# A nanobody against the strands and loops of an acylphosphatase

A binder at this site on the acylphosphatase of *Abyssicoccus albus* has to satisfy mixed chemistry. Aromatic and aliphatic side chains lie among hydroxyls and charged groups, most of them acidic, spread over strands, a loop and part of a helix. Covering the nonpolar surface can also strip water from the polar groups, which then need new partners.

Target sequence: MITIEYIHITVHGRVQGVGFRQYTKKQADRLGITGTVENVSDYVEIYIDRNCNRIDEFLTSVKKGPSPFSKVNDIKIEHGETNDYFTSFDII

Starting nanobody (VHH): QVQLQESGGGLVQAGGSLRLSCAASGSDFRIYRMGWYRQAPGKQRELVAHSKVFGPPYYADSVKGRFTISRDNAKNTVYLQMNSLKPEDTAVYYCNALVRISEGRYKDYWGQGTQVTVSS

Modelled complex:
């Protein structure tokens, strides 16, 4: 075990102060996704292990958001590699 | 518990270079991110650069192109190469590590700071 692939997701919109990170963790735990979510500047930053089986369902949940008080305006998705790993989905 | 040991600060003339180092030591820790903050007299502490285990490094606009952060994971050490130094870079530089101590639990650790003084 040397390297894992990760997915880097940047979420812009009305996504801070609306329960977005807690919602994201709830969906990740339900779907078996490991990674992190963090408020950064005016956006939400998510990293997940690409090796998880239900990533498409997770991405759909992120795009939908937690409630009518949230709104996802833009999502940027990038890939990368790391020599570390995730064992859970954590709010930072 | 994690301890951070900084080195490499000092006095340098404008246009010069310094390299800061910060080594993390302790037991049973996983570092999520390491980086550098700085604080000049009478000013608030500001983030300078950080390196995460995931994603590209971050740099404050005021140091982009002049400073480079790098990380040696085998030594749990982060470096800040500071080139083209200006008097306004004068500050105490603090190493910071964000450490995952258990599932869902993260803690910030701070070094004691190292003075960087850039004279004209």
């Amino acid at each position: 075990m040397i390297t894992i692939e990760y997915i880097h997701i940047t979420v812009h919109g009305r996504v801070q102060g609306v329960g977005f990170r807690q919602y994201t963790k709830k969906q990740a735990d339900r779907l078996g996704i490991t990674g992190t979510v963090e408020n950064v500047s005016d956006y939400v930053e998510i990293y997940i292990d690409r090796n998880c089986n239900r990533i498409d369902e997770f991405l759909t949940s992120v795009k939908k958001g937690p409630s009518p008080f949230s709104k996802v305006n833009d999502i940027k998705i990038e890939h990368g590699e790391t020599n570390d790993y995730f064992t859970s989905f954590d709010i930072i | 518990q994690v301890q951070l040991q900084e080195s490499g600060g000092g006095l340098v003339q404008a246009g010069g270079s310094l390299r800061l180092s910060c080594a993390a030591s302790g037991s049973d820790f996983r570092i999520y991110r390491m980086g550098w903050y700085r604080q000049a007299p009478g000013k608030q502490r500001e983030l300078v650069a950080h390196s995460k285990v995931f994603g590209p490094p971050y740099y404050a606009d005021s140091v982009k192109g002049r400073f480079t952060i790098s990380r040696d994971n085998a030594k749990n050490t982060v470096y800040l190469q500071m080139n083209s130094l200006k008097p306004e870079d004068t500050a105490v530089y603090y190493c910071n590590a964000l450490v995952r101590i258990s599932e869902g639990r993260y803690k910030d650790y701070w070094g004691q700071g190292t003075q960087v003084t850039v004279s004209s």

All structures and binding outcomes here are computed predictions, not experimental measurements. Residues are numbered sequentially along each chain, without an antibody numbering scheme.

In the starting model, the binder's CDR1 pairs Arg30 with target Asp84 and Arg33 with target Glu38. CDR2 sets Phe54 among the target's aromatic rings, while CDR3 reaches the target's C-terminal stretch around Asp90. Each mutant is made from, and compared with, the template, meaning the best design so far.

## F54L + R100S

F54L + R100S scores below the starting design. In that design, the binder's CDR2 Phe54 lies against target Tyr6, Tyr47, Thr82 and Phe86, with a backbone hydrogen bond to Tyr47. Its CDR3 Arg100 forms a salt bridge with target Asp90 and hydrogen bonds to Thr87 and Ser88.

The mutant cannot be placed reliably on the target. Leucine lacks the flat ring and serine lacks both reach and charge, so either mutation could be responsible. The starting design remains the template.

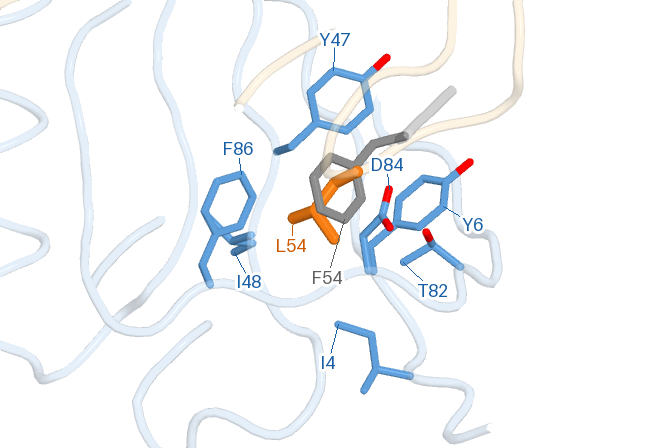
F54L near target Tyr6, Tyr47, Thr82 and Phe86, with the old side chain in gray, the new one in orange and target residues in blue. Throughout, dashed lines are the polar contacts of just the one model drawn; the discussion ignores those that don't recur across predictions.

## Y32N + V99I + G104N + R105I

Y32N + V99I + G104N + R105I gives a large predicted gain. In the binder's CDR3, Gly104 offers only a backbone hydrogen bond to target Asp90. Asn104 keeps that bond, adds one to the backbone of target Ile91 and rests against target Lys25. The binder's unchanged Glu103 now forms a salt bridge with Lys25, though it also comes near the like charge of target Asp29.

In CDR1, Tyr32 covers target Thr36 and Ile92, whereas Asn32 only grazes Ile92. Binder positions 99 and 105 make no lasting contact before or after. The amide of Asn104 is an appealing explanation, since it can satisfy exposed backbone groups, but its share cannot be separated from the others. All four mutations enter the template.

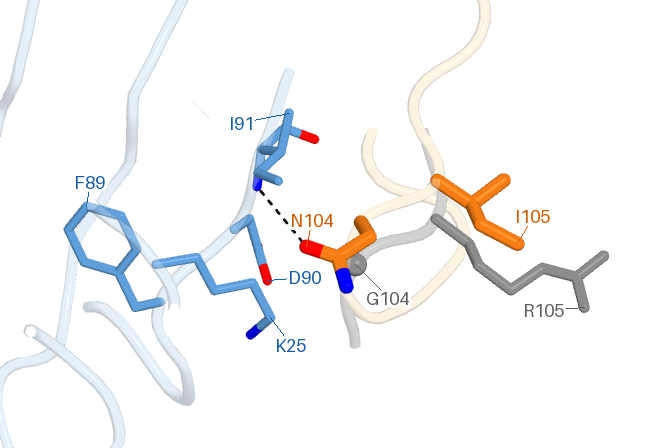
G104N and R105I with target Lys25, Phe89, Asp90 and Ile91.

## V53A

By the score, V53A is inferior to the template. In the binder's CDR2, valine and alanine both make a backbone hydrogen bond to target Thr82 and touch target Asp84. Elsewhere, binder Asn104 gains contact with target Asp90. These contacts do not explain the loss, and valine stays.

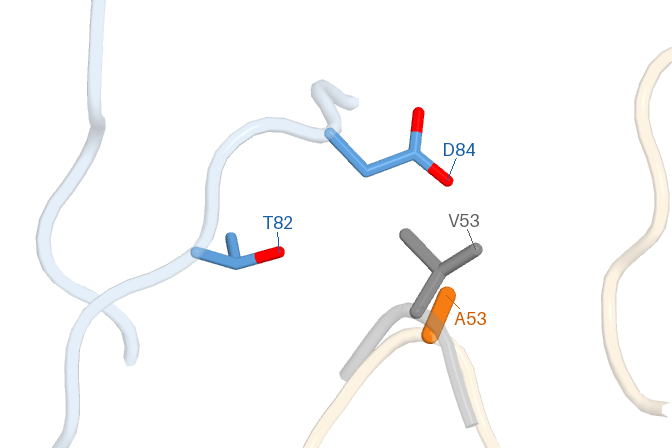
V53A beside target Thr82 and Asp84.

## V53K

V53K also scores below the template. The binder's Lys53 still touches target Asp84 and now forms a salt bridge with it, but the backbone hydrogen bond that Val53 makes to target Thr82 is gone. An ion pair exposed to water may be poor payment for that bond. This cannot be the whole account of the position, because alanine keeps the bond and also falls short. Lysine is not retained.

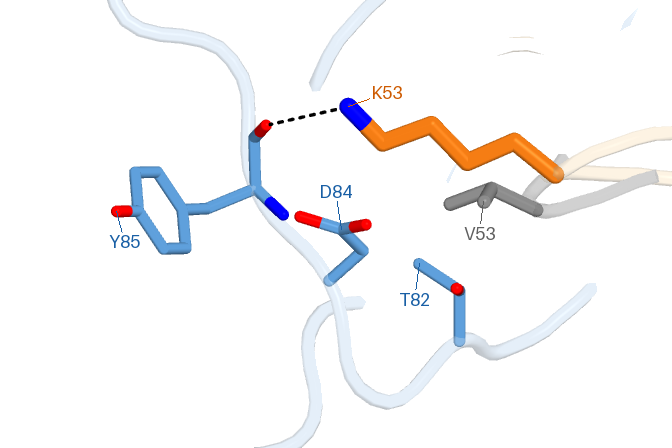
V53K with target Thr82, Asp84 and Tyr85.

## G55D

G55D brings a large predicted loss. The binder's Gly55 follows Phe54 in CDR2 and hydrogen-bonds through its backbone to target Tyr6. With aspartate there, the model finds no dependable binding arrangement. Glycine allows close approach and unusual backbone angles, and a side chain may interfere with either. The template is unchanged.

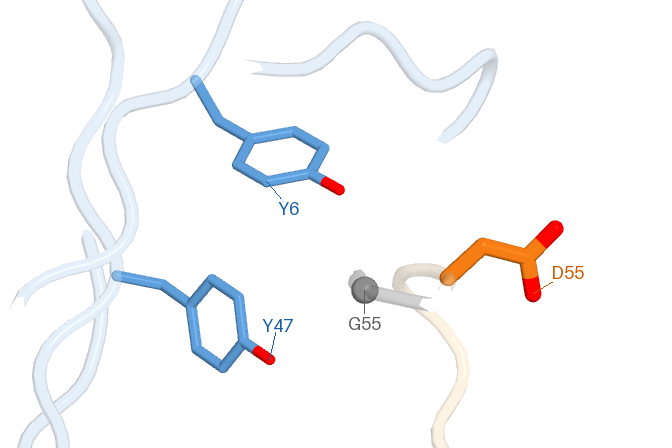
G55D near target Tyr6 and Tyr47.

## V53A + Y58K

V53A + Y58K is superior to the template by the score. The binder's Ala53 preserves valine's backbone bond to target Thr82 and its contact with Asp84. Position 58, also in CDR2, has no steady partner on the target as either tyrosine or lysine.

Since V53A alone is a predicted loss on this same template, the improvement depends on Y58K, whether by itself or in combination with alanine. Added positive charge might suit this acidic surface at a distance, but no direct contact accounts for the result. Both mutations are carried forward.

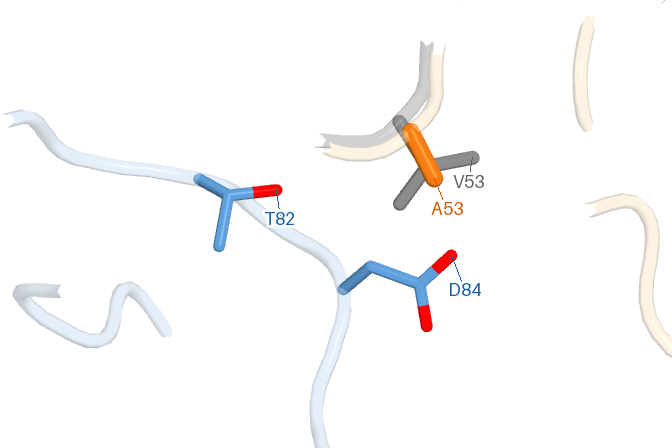
V53A with target Thr82 and Asp84.

## F29L

F29L scores above the template. Neither phenylalanine nor leucine at this CDR1 position makes sustained contact with the target, and the neighbouring binder Arg30 actually loses its salt bridge to target Asp84. The smaller side chain may let the loop settle differently, although the contacts leave the gain unexplained. Leu29 joins the template.

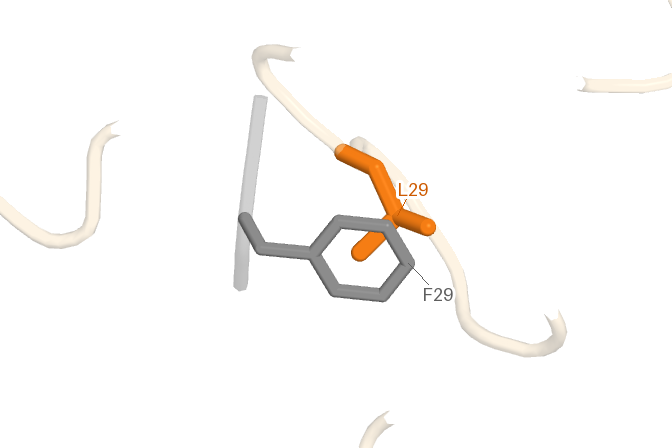
F29L, with no target residue close enough to be drawn.

## G55L

G55L scores far below the template. The binder's CDR2 backbone bond from Gly55 to target Tyr6 gives way to a complex too uncertain to interpret. Uncharged leucine shares aspartate's fate, which suggests that the difficulty is room or backbone shape more than charge. Glycine stays.

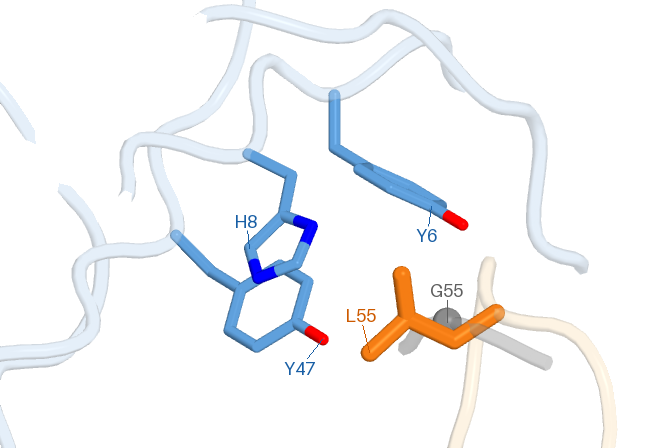
G55L, laid onto the template's pose, near target Tyr6, His8 and Tyr47.

## L98Y + E103Q

L98Y + E103Q is a predicted loss. In the binder's CDR3, Leu98 only brushes target Ile92, and Tyr98 makes fuller contact with it. Gln103 keeps Glu103's contact with target Ser88 but gives up the salt bridge to Lys25, while also removing a negative charge near target Asp29 and Asp90.

Better packing and less repulsion both sound helpful, so the result may mean that the Lys25 pairing outweighs them. The tyrosine could equally carry a cost of its own. Neither mutation is kept.

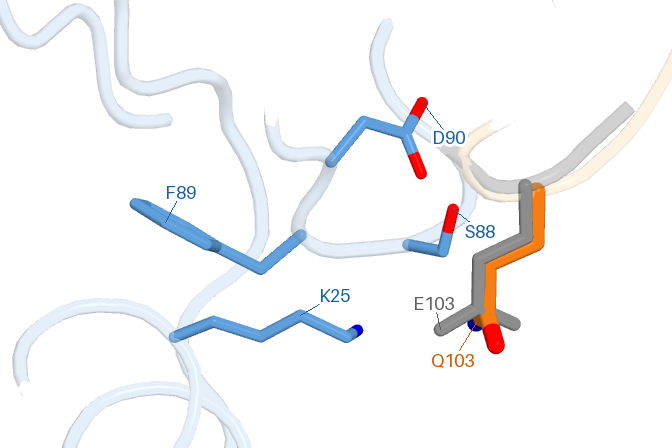
E103Q with target Lys25, Ser88, Phe89 and Asp90.

## R30A + E103D

R30A + E103D is far inferior by the score. In the template, the binder's CDR1 Arg30 lies along target Tyr85 and hydrogen-bonds to that residue's backbone and to Thr87. Ala30 retains none of this.

In CDR3, Asp103 still touches target Ser88 but no longer pairs with Lys25, presumably because it is a methylene shorter than glutamate. Contacts thus disappear in separate parts of the interface, and the loss cannot be divided between them. The template stands.

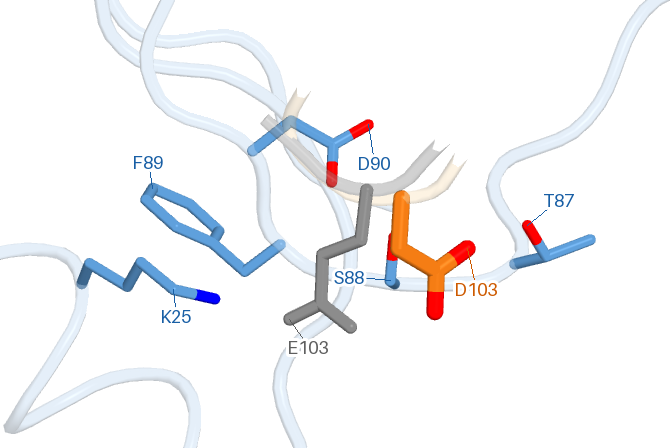
E103D with target Lys25, Thr87, Ser88 and Asp90.

## Y106M

With Y106M, the predicted loss is large. The binder's CDR3 Tyr106 hydrogen-bonds to target Asp90 and lies against both Asp90 and Ile92, whereas the methionine mutant has no trustworthy placement. Tyrosine probably suits this spot because it combines a rigid ring for the nonpolar surface with a hydroxyl for the acid. Flexible methionine offers neither feature, and is set aside.

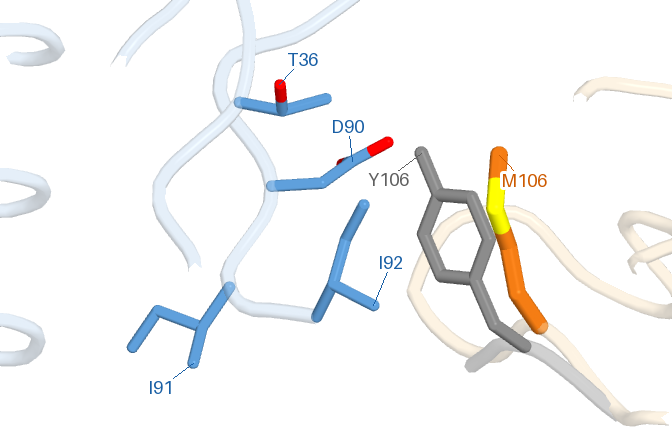
Y106M, laid onto the template's pose, near target Thr36, Asp90, Ile91 and Ile92.

## N32F + N104V

N32F + N104V scores far below the template, and its position on the target is uncertain. The binder's CDR1 Asn32 has only a glancing contact with target Ile92, while CDR3 Asn104 touches Lys25 and bonds to Asp90 and Ile91.

Valine cannot make a side-chain hydrogen bond, and its branching may constrain the loop. Phenylalanine restores an aromatic ring at position 32, which the starting design accommodates, but it may fit the present loops less well. Both asparagines stay.

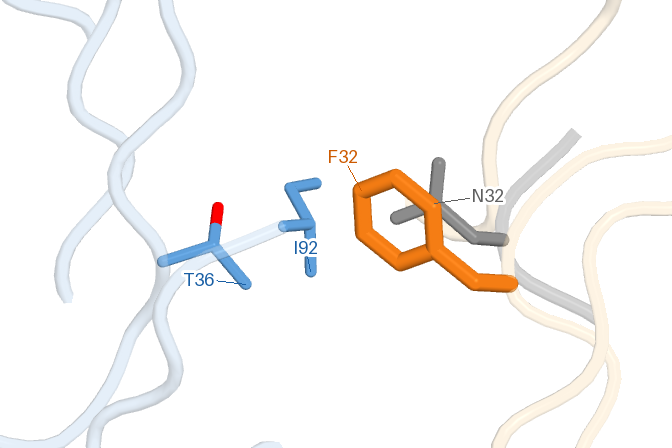
N32F near target Thr36 and Ile92.

## A53V + K58Y + I99V + N104G

Restoring four starting residues with A53V + K58Y + I99V + N104G produces a large predicted loss. In the template, binder Ala53 meets target Thr82 and Asp84, Asn104 meets Lys25, Asp90 and Ile91, and Lys58 and Ile99 have no steady partners.

The mutant yields no reliable complex, although each restored residue is compatible with one in the starting design. Their effects therefore seem to depend on the surrounding sequence. Losing the Asn104 side chain is a plausible contributor, but it is not isolated here. The reversions are dropped.

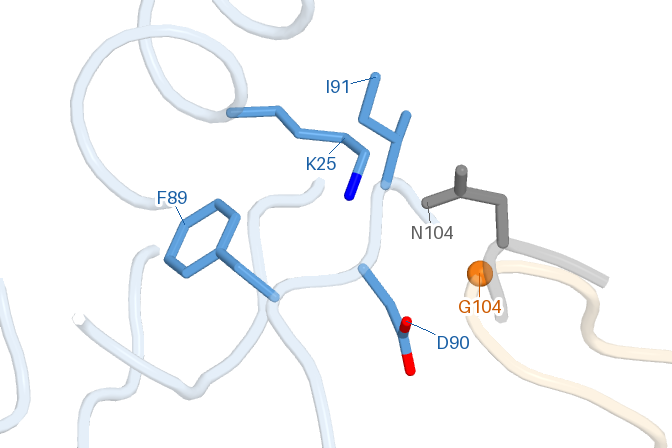
N104G, laid onto the template's pose, with target Lys25, Phe89, Asp90 and Ile91.

## R100F

By the score, R100F is far inferior. The binder's CDR3 Arg100 hydrogen-bonds to target Ser88 and forms a salt bridge with Asp90, and with phenylalanine the model no longer settles on a convincing complex. This single mutation suggests that bulk cannot replace a positively charged hydrogen-bond donor here, a reading that also fits the earlier mutant containing R100S. Arginine remains.

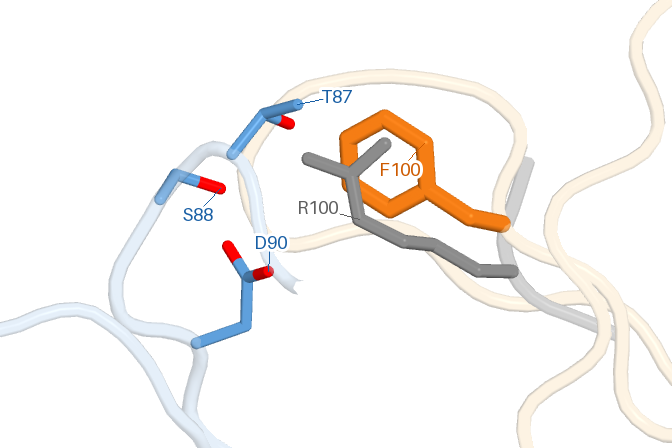
R100F near target Thr87, Ser88 and Asp90.

## F54I + G55V

F54I + G55V falls far below the template in score. The binder's Phe54 by now touches target Tyr6, Tyr47, Thr82, Asp84, Tyr85 and Phe86, and the backbones of Phe54 and Gly55 bond to Tyr47 and Tyr6, respectively.

The mutant's placement is unreliable. Adjacent β-branched residues could distort the CDR2 tip, and the ring is lost as well. Given the other substitutions at Gly55, valine alone might be enough to cause this. Neither mutation is adopted.

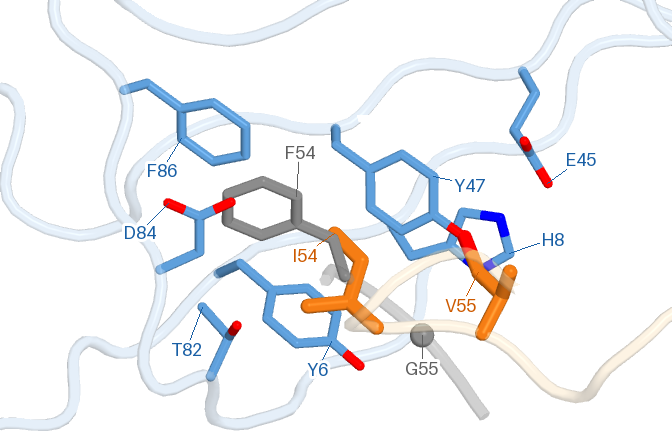
F54I + G55V near target Tyr6, His8, Tyr47, Thr82 and Phe86.

## F54G

F54G leads to a large predicted loss. The binder gives up Phe54's packing in the target's aromatic patch and its backbone bond to Tyr47. Gly54 takes over the backbone bond to target Tyr6 from Gly55, and binder Lys52 gains salt bridges with target Glu38 and Glu45.

The loop appears to rearrange, and its new ion pairs evidently do not compensate for the missing ring. This agrees with the results for the mutants carrying leucine or isoleucine at this position. Phe54 stays.

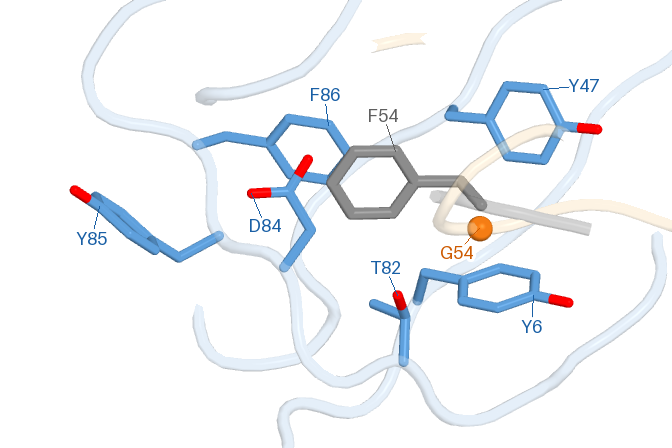
F54G with target Tyr6, Tyr47, Thr82, Asp84, Tyr85 and Phe86.

## The resulting design

The best design overall carries F29L + Y32N + V53A + Y58K + V99I + G104N + R105I. It scores far above the starting nanobody, and its interface is predicted with confidence.

Final sequence: QVQLQESGGGLVQAGGSLRLSCAASGSDLRINRMGWYRQAPGKQRELVAHSKAFGPPKYADSVKGRFTISRDNAKNTVYLQMNSLKPEDTAVYYCNALIRISENIYKDYWGQGTQVTVSS

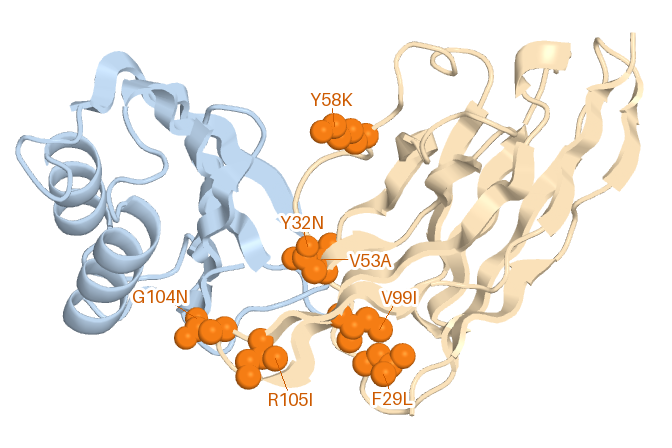
The whole final complex, with the target in pale blue, the binder in pale orange and side chains that differ from the start as orange spheres.

## What this target wants from a binder

In CDR2, the predictions favor an aromatic ring at binder position 54, set among target Tyr6, Tyr47, Tyr85 and Phe86, followed by glycine at 55 for the backbone approach to Tyr6. In CDR3, they favor Arg100 and Tyr106 around target Asp90, with the arginine supplying charge and the tyrosine a hydroxyl and a ring against Ile92. Single mutations support each of these choices.

Evidence from combined mutations also favors the binder's Asn104 by the target's Ile91 backbone, a glutamate at 103 long enough to reach target Lys25, and Arg30 along target Tyr85 and Thr87. Binder Arg33 and Lys52 meet target Glu38 and Tyr47, respectively, but are untested. Leu29, and Lys58 together with Ala53, improve the score although neither 29 nor 58 contacts the target steadily.

The predictions argue against adding a side chain at 55, removing the ring at 54, or putting purely nonpolar residues at 100 or 106. They also disfavor trading established packing or backbone hydrogen bonds for a new salt bridge, however inviting the target's acids look.